Engineer: A tryptophan sits in a loop just ahead of a helix at the site on our target, a cyanovirin-N domain-containing protein from Dikarya.

The target sequence is: MRLSFILATTVLGAANWALAGHNCKCQDTSTGTQWNALTEKVCIEQAGTIGSVTHACGLNIQYHGDQSHQCSSSLNCLDSGAFVDRCRALGTPGAYCWN

The starting minibinder, 82 residues long, is: QKLNIKDVEFIVDGDRYIMAKVYLKDGTYIILEGDKGSPFKDLKYLLKLKKEGKYKELIKEIEEFVKKNSPMYVFRSKFKLQ

Here is the predicted structure of the unmutated complex.
């Protein structure tokens, strides 16, 4: 999961699965600790930001407190790099994103 | 429910988000979160109690927070601190 952070954003092939946009949560993957309210907050921010450019993505990005408290997009709309950065900016270790 | 609380750390993002990491004496911890509504207001009050040094009240109010709030706002670690 931890990929070359700067190089991952510039290297399309090698880093793309680190940029998985299907599911994300603010999480410390080494301990499994998760920040559910923060995940929802970031999820709503991405729905708004991405939805302002791609309307279908804004509608598709949703927080699922009824599942594992993840932000999900079946259209793979999430910006996993921005999700990681936003979780870190709010004081957590980052995010776990997966398909 | 009674929690054997060792220490509490807060992270605050203005008026938009508060997180508390509640360290327990057994080496585990609880994450409390609030970004809106009553969980946010309650965490502001917890922070105020800590700043004022009212630790007995702080412990009692943390126990109430954990009791009354859904898992969305309360996460318990399964791992002890390293």
């Amino acid at each position: 999961m931890r990929l070359s952070f700067i190089l991952a954003t510039t290297v399309l092939g090698a880093a793309n699965w680190a940029l998985a946009g299907h599911n994300c949560k603010c999480q410390d993957t080494s301990t499994g600790t998760q920040w559910n309210a923060l995940t929802e907050k970031v999820c709503i921010e991405q729905a708004g930001t991405i939805g302002s450019v791609t309307h279908a993505c804004g509608l598709n990005i949703q927080y699922h407190g009824d599942q594992s408290h993840q932000c999900s997009s079946s259209l793979n709309c999430l910006d996993s790099g921005a999700f990681v950065d936003r979780c870190r900016a709010l004081g957590t270790p980052g995010a776990y994103c997966w398909n | 429910q009674k929690l054997n609380i060792k220490d509490v750390e807060f992270i605050v993002d203005g008026d938009r988000y508060i997180m508390a990491k509640v360290y327990l004496k057994d080496g585990t911890y609880i994450i409390l979160e609030g970004d809106k509504g009553s969980p946010f207001k309650d965490l502001k009050y917890l922070l105020k109690l800590k700043k004022e040094g009212k630790y007995k009240e702080l412990i009692k109010e943390i126990e109430e927070f954990v009791k009354k709030n859904s898992p969305m706002y309360v996460f318990r670690s399964k791992f002890k601190l390293q």

How do they meet?

Analyst: That tryptophan is target W35. Binder E33 rests against it and hydrogen bonds to the backbone of target N36, A37 and L38, where the helix begins. Other strand and loop residues of the binder touch the surface on either side. Every structure and binding change here is a computational prediction, not an experimental observation.

Engineer: Each trial is compared with the incumbent, the best design so far. What comes of the substitution I11V, in the binder's first strand?

Analyst: Predicted affinity falls, so the starting design stays. Binder I11 lies against target G91, and valine is shorter by one carbon, so it may reach that surface less well. The variant has no reliable pose in which to check this.

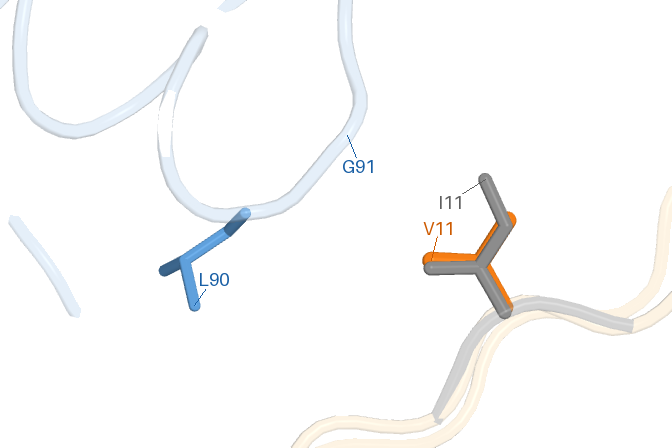
Binder I11V overlaid on the earlier pose near target L90 and G91, with the old side chain gray, the new one orange and target residues blue. Dashes in these pictures mark polar contacts in a single prediction; only those that persist from model to model count as bonds in the text.

Engineer: And F75I, in the fourth strand?

Analyst: It scores below the incumbent and is dropped. Binder F75 covers target T33 and Q34. Isoleucine is still hydrophobic, but its branched shape may fit there less well than a flat ring. Its own contacts are uncertain.

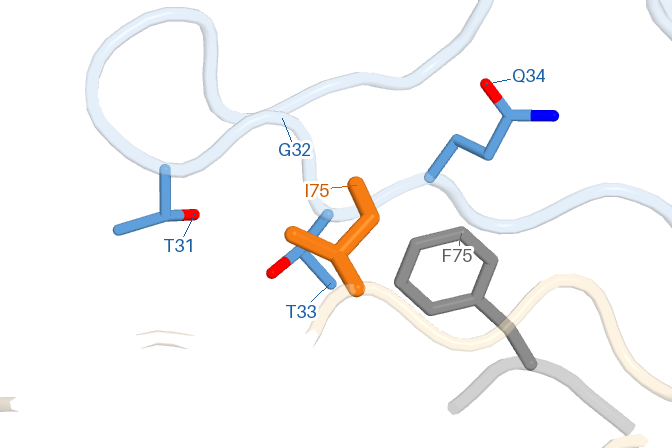
Binder F75I on the earlier pose, beside target T31, G32, T33 and Q34.

Engineer: What about I31Y, in the third strand, together with F75T?

Analyst: The pair is predicted to be harmful and is not kept. Binder I31 and F75 both touch target T33, so enlarging one while shrinking the other could spoil their shared packing. The model cannot place the variant with confidence, and neither substitution can be singled out.

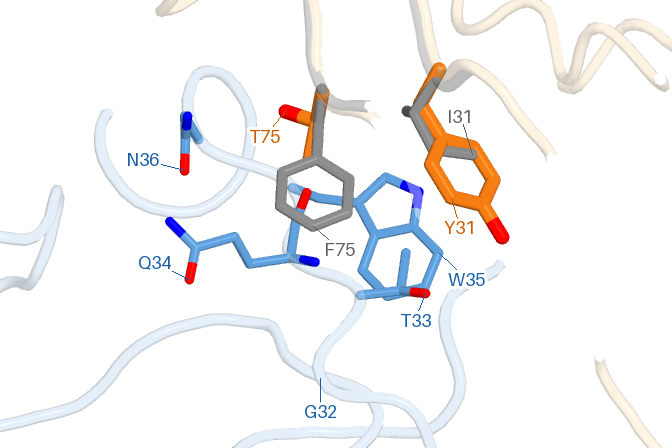
Binder I31Y and F75T on the earlier pose, along target G32 through N36.

Engineer: Suppose I31Y comes with two loop substitutions, K36S and P71F.

Analyst: That gives a poorer predicted binder, and the incumbent stands. Binder K36 forms a salt bridge with target E40, which serine cannot do. Binder P71 hydrogen bonds through its backbone to target N36, and replacing proline may reshape that loop. Tyrosine also adds bulk by target T33. With no dependable pose, each is only a possible cause.

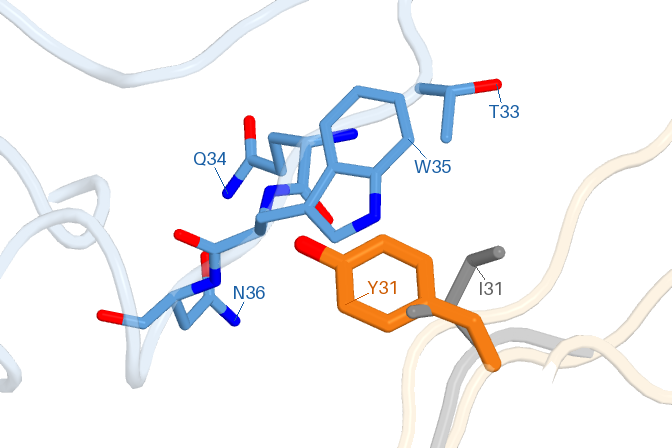
Binder I31Y on the earlier pose, near target T33, Q34, W35 and N36.

Engineer: How do E33F, K36N and P71H fare together?

Analyst: By the model, this variant is less likely to bind, so it is set aside. Phenylalanine cannot make the hydrogen bonds that binder E33, in the third strand, offers the target helix. The charge facing target E40 and the loop proline go too. Any of these could matter, and the new arrangement is unresolved.

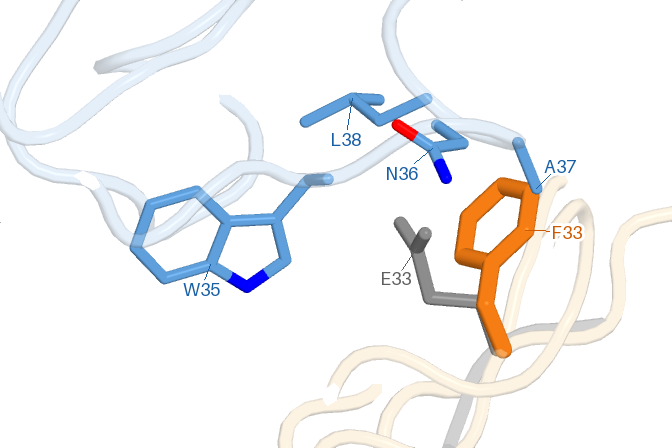
Binder E33F on the earlier pose, facing target W35, N36, A37 and L38.

Engineer: What happens with D35P and K36T, loop neighbors, plus F75Q?

Analyst: Predicted affinity rises, and all three enter the incumbent. Binder D35 sits near the like-charged target E40, whereas P35 rests on target A37. Binder T36 gives up the salt bridge and finds no lasting contact. Binder Q75 trades target T33 for N36 while keeping Q34, polar neighbors that plausibly suit an amide. Elsewhere, binder Y29 gains a hydrogen bond to target T31, and binder M72 gains packing against target N36 and a backbone hydrogen bond with A37. The credit belongs to the combination.

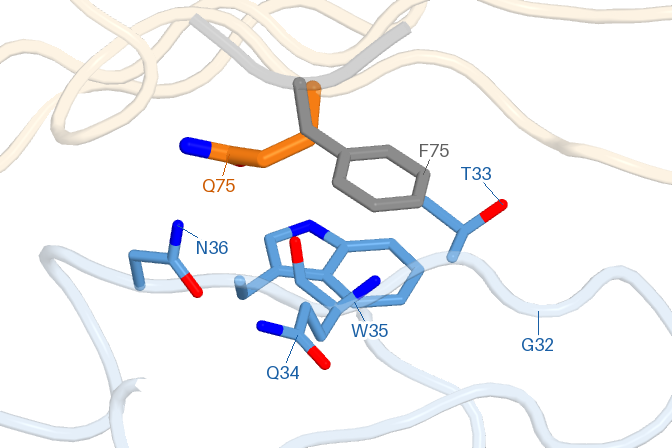
Binder F75Q beside target G32, T33, Q34, W35 and N36.

Engineer: Next is M72Y, in the loop before the fourth strand.

Analyst: It is predicted to be helpful and is carried forward. Binder M72 touches target N36, A37, E40 and Y63. Tyrosine still packs against N36, A37 and Y63 and now hydrogen bonds to E40, while its backbone bond shifts from A37 to N36. A ring with a polar tip seems well matched to this partly aromatic, partly acidic patch. Binder I11 also reaches target L90 and binder S77 reaches target T31, though binder Y73 and Q75 lose target A37 and N36, respectively.

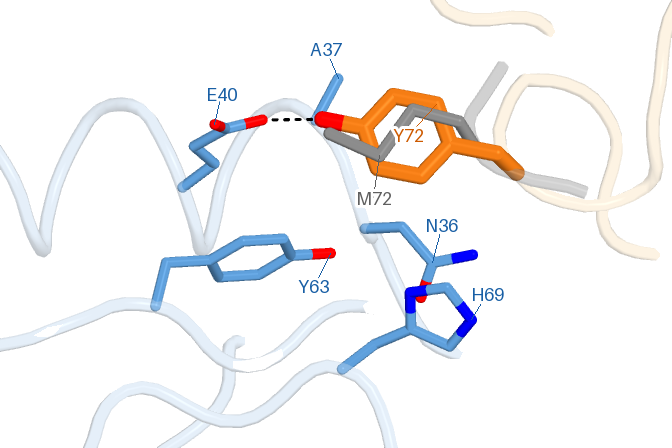
Binder M72Y among target N36, A37, E40, Y63 and H69.

Engineer: What does M19A do in the second strand?

Analyst: It scores far below the incumbent, so methionine stays. Binder M19 lies against target W35 and G91. Alanine probably leaves a gap beside the tryptophan, although no trustworthy pose confirms it.

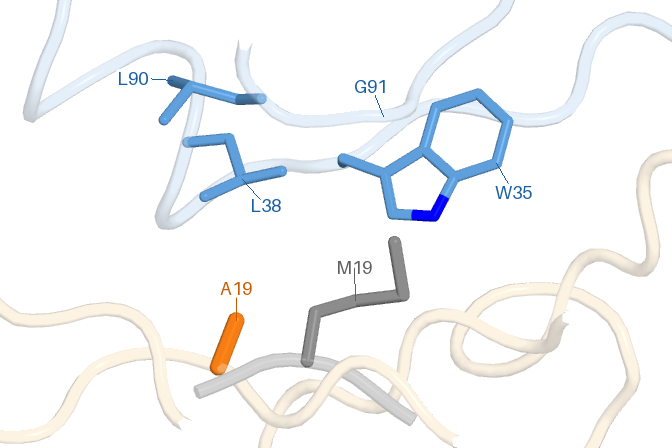
Binder M19A near target W35, L38, L90 and G91.

Engineer: And E33Y combined with Y72E?

Analyst: Predicted affinity falls sharply, and both are rejected. The model finds no settled placement. Binder position 33 loses the carboxylate that meets the target backbone, while position 72 loses its ring and could bring a negative charge toward target E40. Either might explain the result.

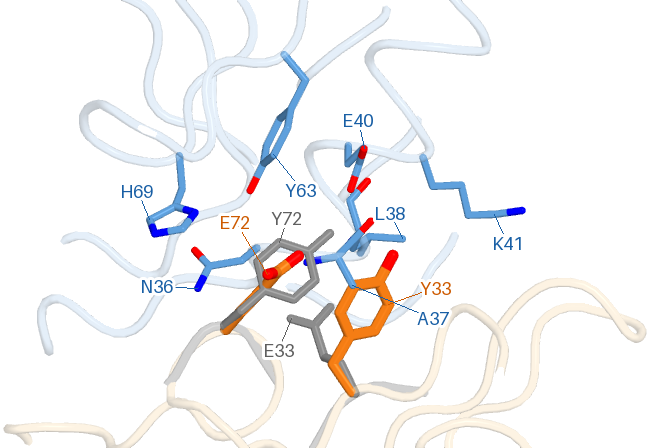
Binder E33Y and Y72E on the earlier pose, with target N36, A37, L38, E40 and Y63.

Engineer: How about Q75S and R76E, both in the fourth strand?

Analyst: They make a much poorer predicted binder and are discarded. Binder S75 replaces packing against target Q34 with a hydrogen bond to its backbone, and binder position 76 only grazes target T33 before and after. Binder Y72 even gains a hydrogen bond to target Y63, and binder Y73 regains target A37. These contacts do not explain the loss.

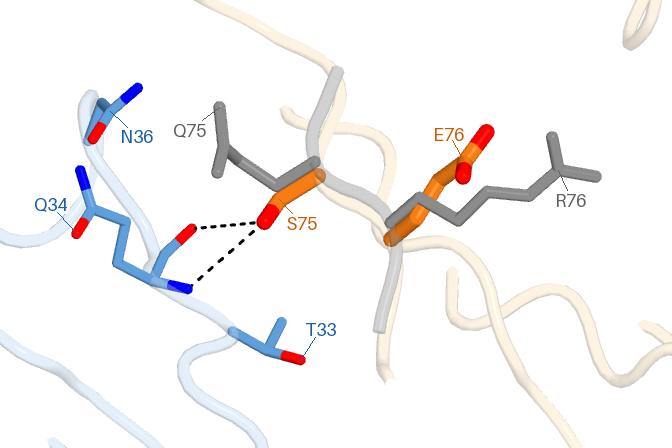
Binder Q75S and R76E beside target T33, Q34 and N36.

Engineer: Take Y17R, in the second strand, with Y72I and Q75F.

Analyst: The set is predicted to be very harmful, leaving the incumbent in place. Binder Y17 leans on target A37, L38 and K41, and an arginine there might be repelled by the lysine. Isoleucine cannot copy the hydrogen bond from binder Y72 to target E40, and phenylalanine removes the amide beside target Q34. The pose is uncertain, and the effects cannot be separated.

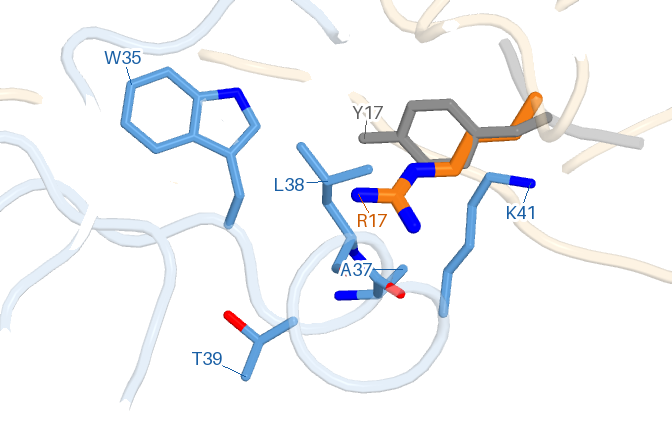
Binder Y17R on the earlier pose, near target W35, A37, L38 and K41.

Engineer: What is the result of I11V paired with T36K?

Analyst: This variant scores above the incumbent and replaces it. Binder V11 keeps target L90 but loses G91, and binder D13 gains packing against target K41. Neither threonine nor lysine at binder position 36 holds a steady contact, so a restored salt bridge is not the explanation. I11V alone is predicted to hurt the starting design, so either the changed surroundings accommodate valine or the lysine outweighs its cost.

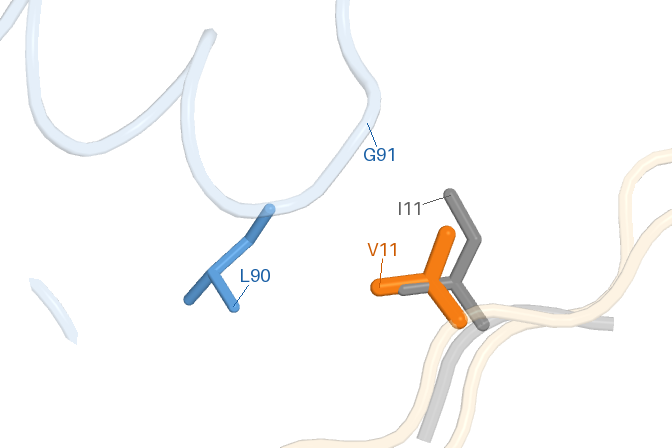
Binder I11V next to target L90 and G91.

Engineer: What if Y72M puts methionine back in that loop?

Analyst: The design becomes far less likely to bind, by the model, and tyrosine is retained. Binder Y72 now nestles against target H69 as well as N36, A37 and Y63, and hydrogen bonds to E40. Methionine yields no convincing pose here. The substitution favors tyrosine in both directions, which suggests that its ring, its hydroxyl or both matter.

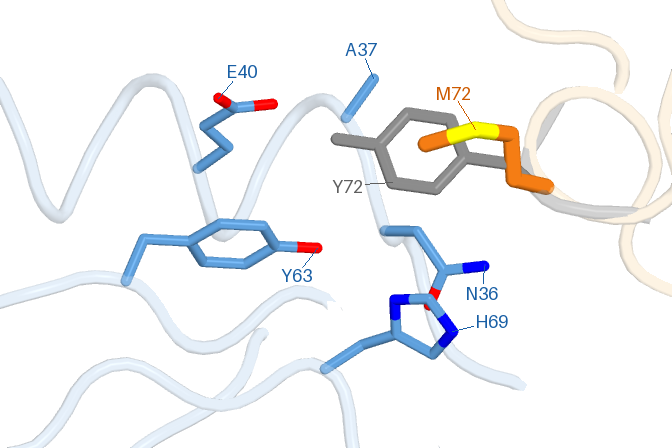
Binder Y72M on the earlier pose, among target N36, A37, E40, Y63 and H69.

Engineer: And if P35D puts aspartate back in its loop?

Analyst: That is a better predicted binder, and it becomes the incumbent. Binder D35 touches target A37 as proline does, but also brings a negative charge near target E40, so the contacts do not account for the gain. The loop may prefer a less constrained backbone. The result also cautions against crediting proline for the earlier gain with K36T and F75Q.

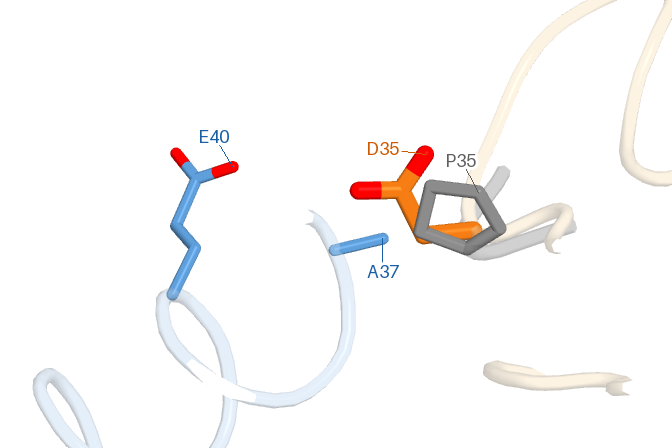
Binder P35D beside target A37 and E40.

Engineer: How does D13P fare in the first strand?

Analyst: Predicted affinity falls steeply, so aspartate remains. Binder D13 touches target K41 and L90 and forms salt bridges with K41 and R86, despite the nearby target E45. Proline removes the charge and the backbone amide hydrogen used in strand pairing. Both losses are plausible causes, but the variant cannot be placed reliably.

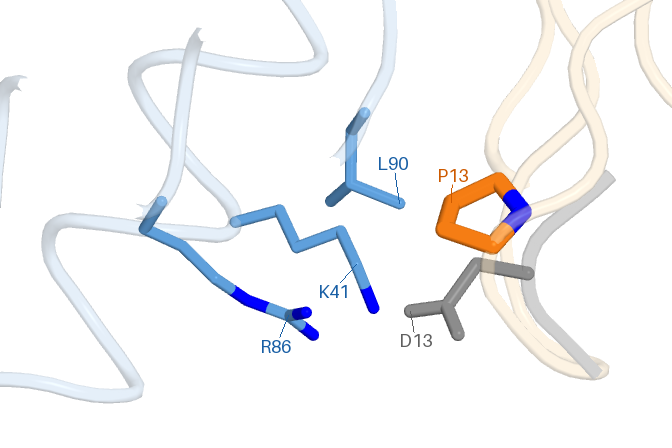
Binder D13P on the earlier pose, near target K41, R86 and L90.

Engineer: What about E33Q with R76Y?

Analyst: The pair scores far below the incumbent and is not adopted. Backbone amides at the start of a helix suit a carboxylate like that of binder E33. Glutamine is similar in size, but neutral, with a donor in place of one acceptor. Since binder R76 only brushes target T33, E33Q is the likelier cause, but that is an inference from a paired change with no clear pose.

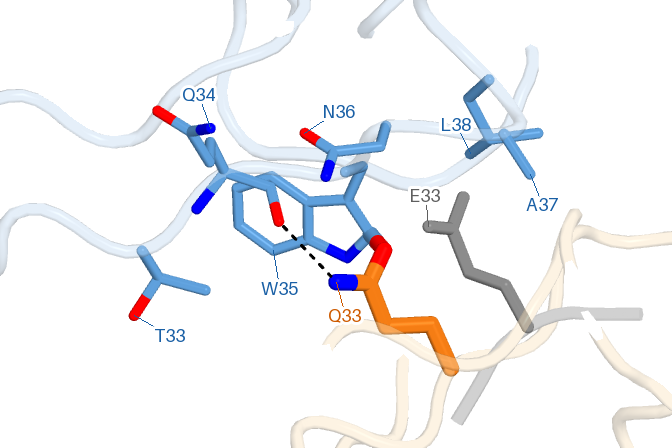
Binder E33Q on the earlier pose, along target T33 through L38.

Engineer: And Y72H on its own?

Analyst: It is predicted to be strongly harmful, and the incumbent holds. Histidine is aromatic and can hydrogen bond, but it is shorter than tyrosine. It may be unable to reach target E40 while covering Y63 and H69, though its actual placement is undetermined.

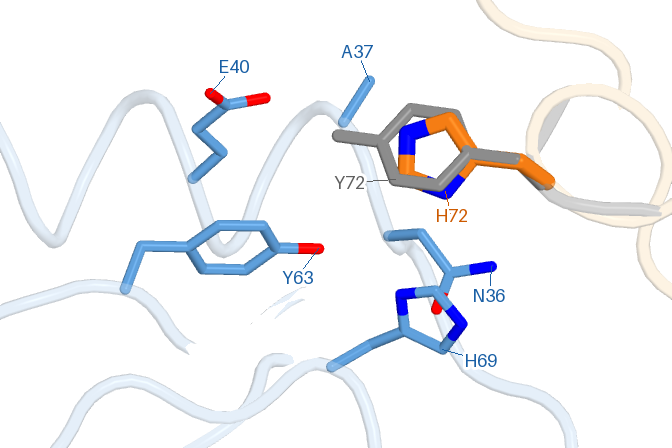
Binder Y72H on the earlier pose, with target N36, A37, E40, Y63 and H69.

Engineer: Which design comes out best overall?

Analyst: The incumbent from the P35D trial, which is a far better predicted binder than the start and has a confidently modelled interface. Binder positions 35 and 36 are back to their starting residues, so the net substitutions are I11V, M72Y and F75Q.

Its sequence is: QKLNIKDVEFVVDGDRYIMAKVYLKDGTYIILEGDKGSPFKDLKYLLKLKKEGKYKELIKEIEEFVKKNSPYYVQRSKFKLQ

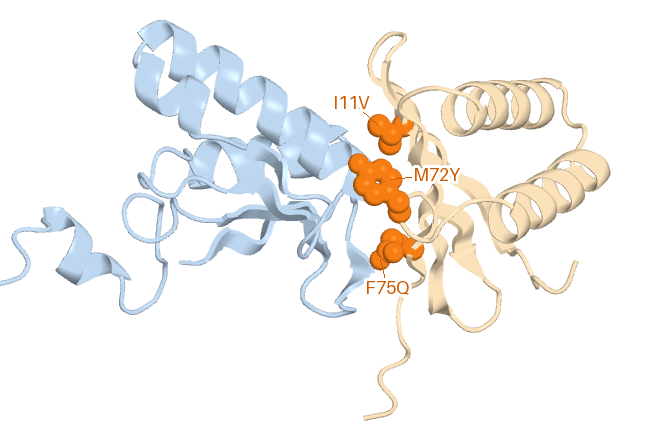
The whole final complex, with the target pale blue, the binder pale orange and the side chains that differ from the start as orange spheres.

Engineer: So what does this target want from a binder?

Analyst: The predictions favor tyrosine at binder position 72, packed against target Y63 and H69 and hydrogen bonded to E40. They favor a long hydrophobic side chain, binder M19, against target W35, and an acid, binder D13, by target K41 and R86. Single substitutions support each of these. They also favor binder E33 at the start of the target helix, though every replacement there comes with other changes.

Around that core, binder Y17 covers target A37, L38 and K41, binder Y29 hydrogen bonds to target D28, T31 and T33, and binder I31 lies on target T33 and W35. Binder V11 meets target L90, and binder Q75 meets target Q34. The individual benefit of these residues is less certain. Aspartate is preferred to proline at binder position 35 despite a like charge nearby, and the best design needs no salt bridge from binder K36.

The predictions argue against alanine at binder position 19, proline at 13, methionine or histidine at 72, isoleucine at 75, the Q75S and R76E pair, and combinations that remove the carboxylate at 33.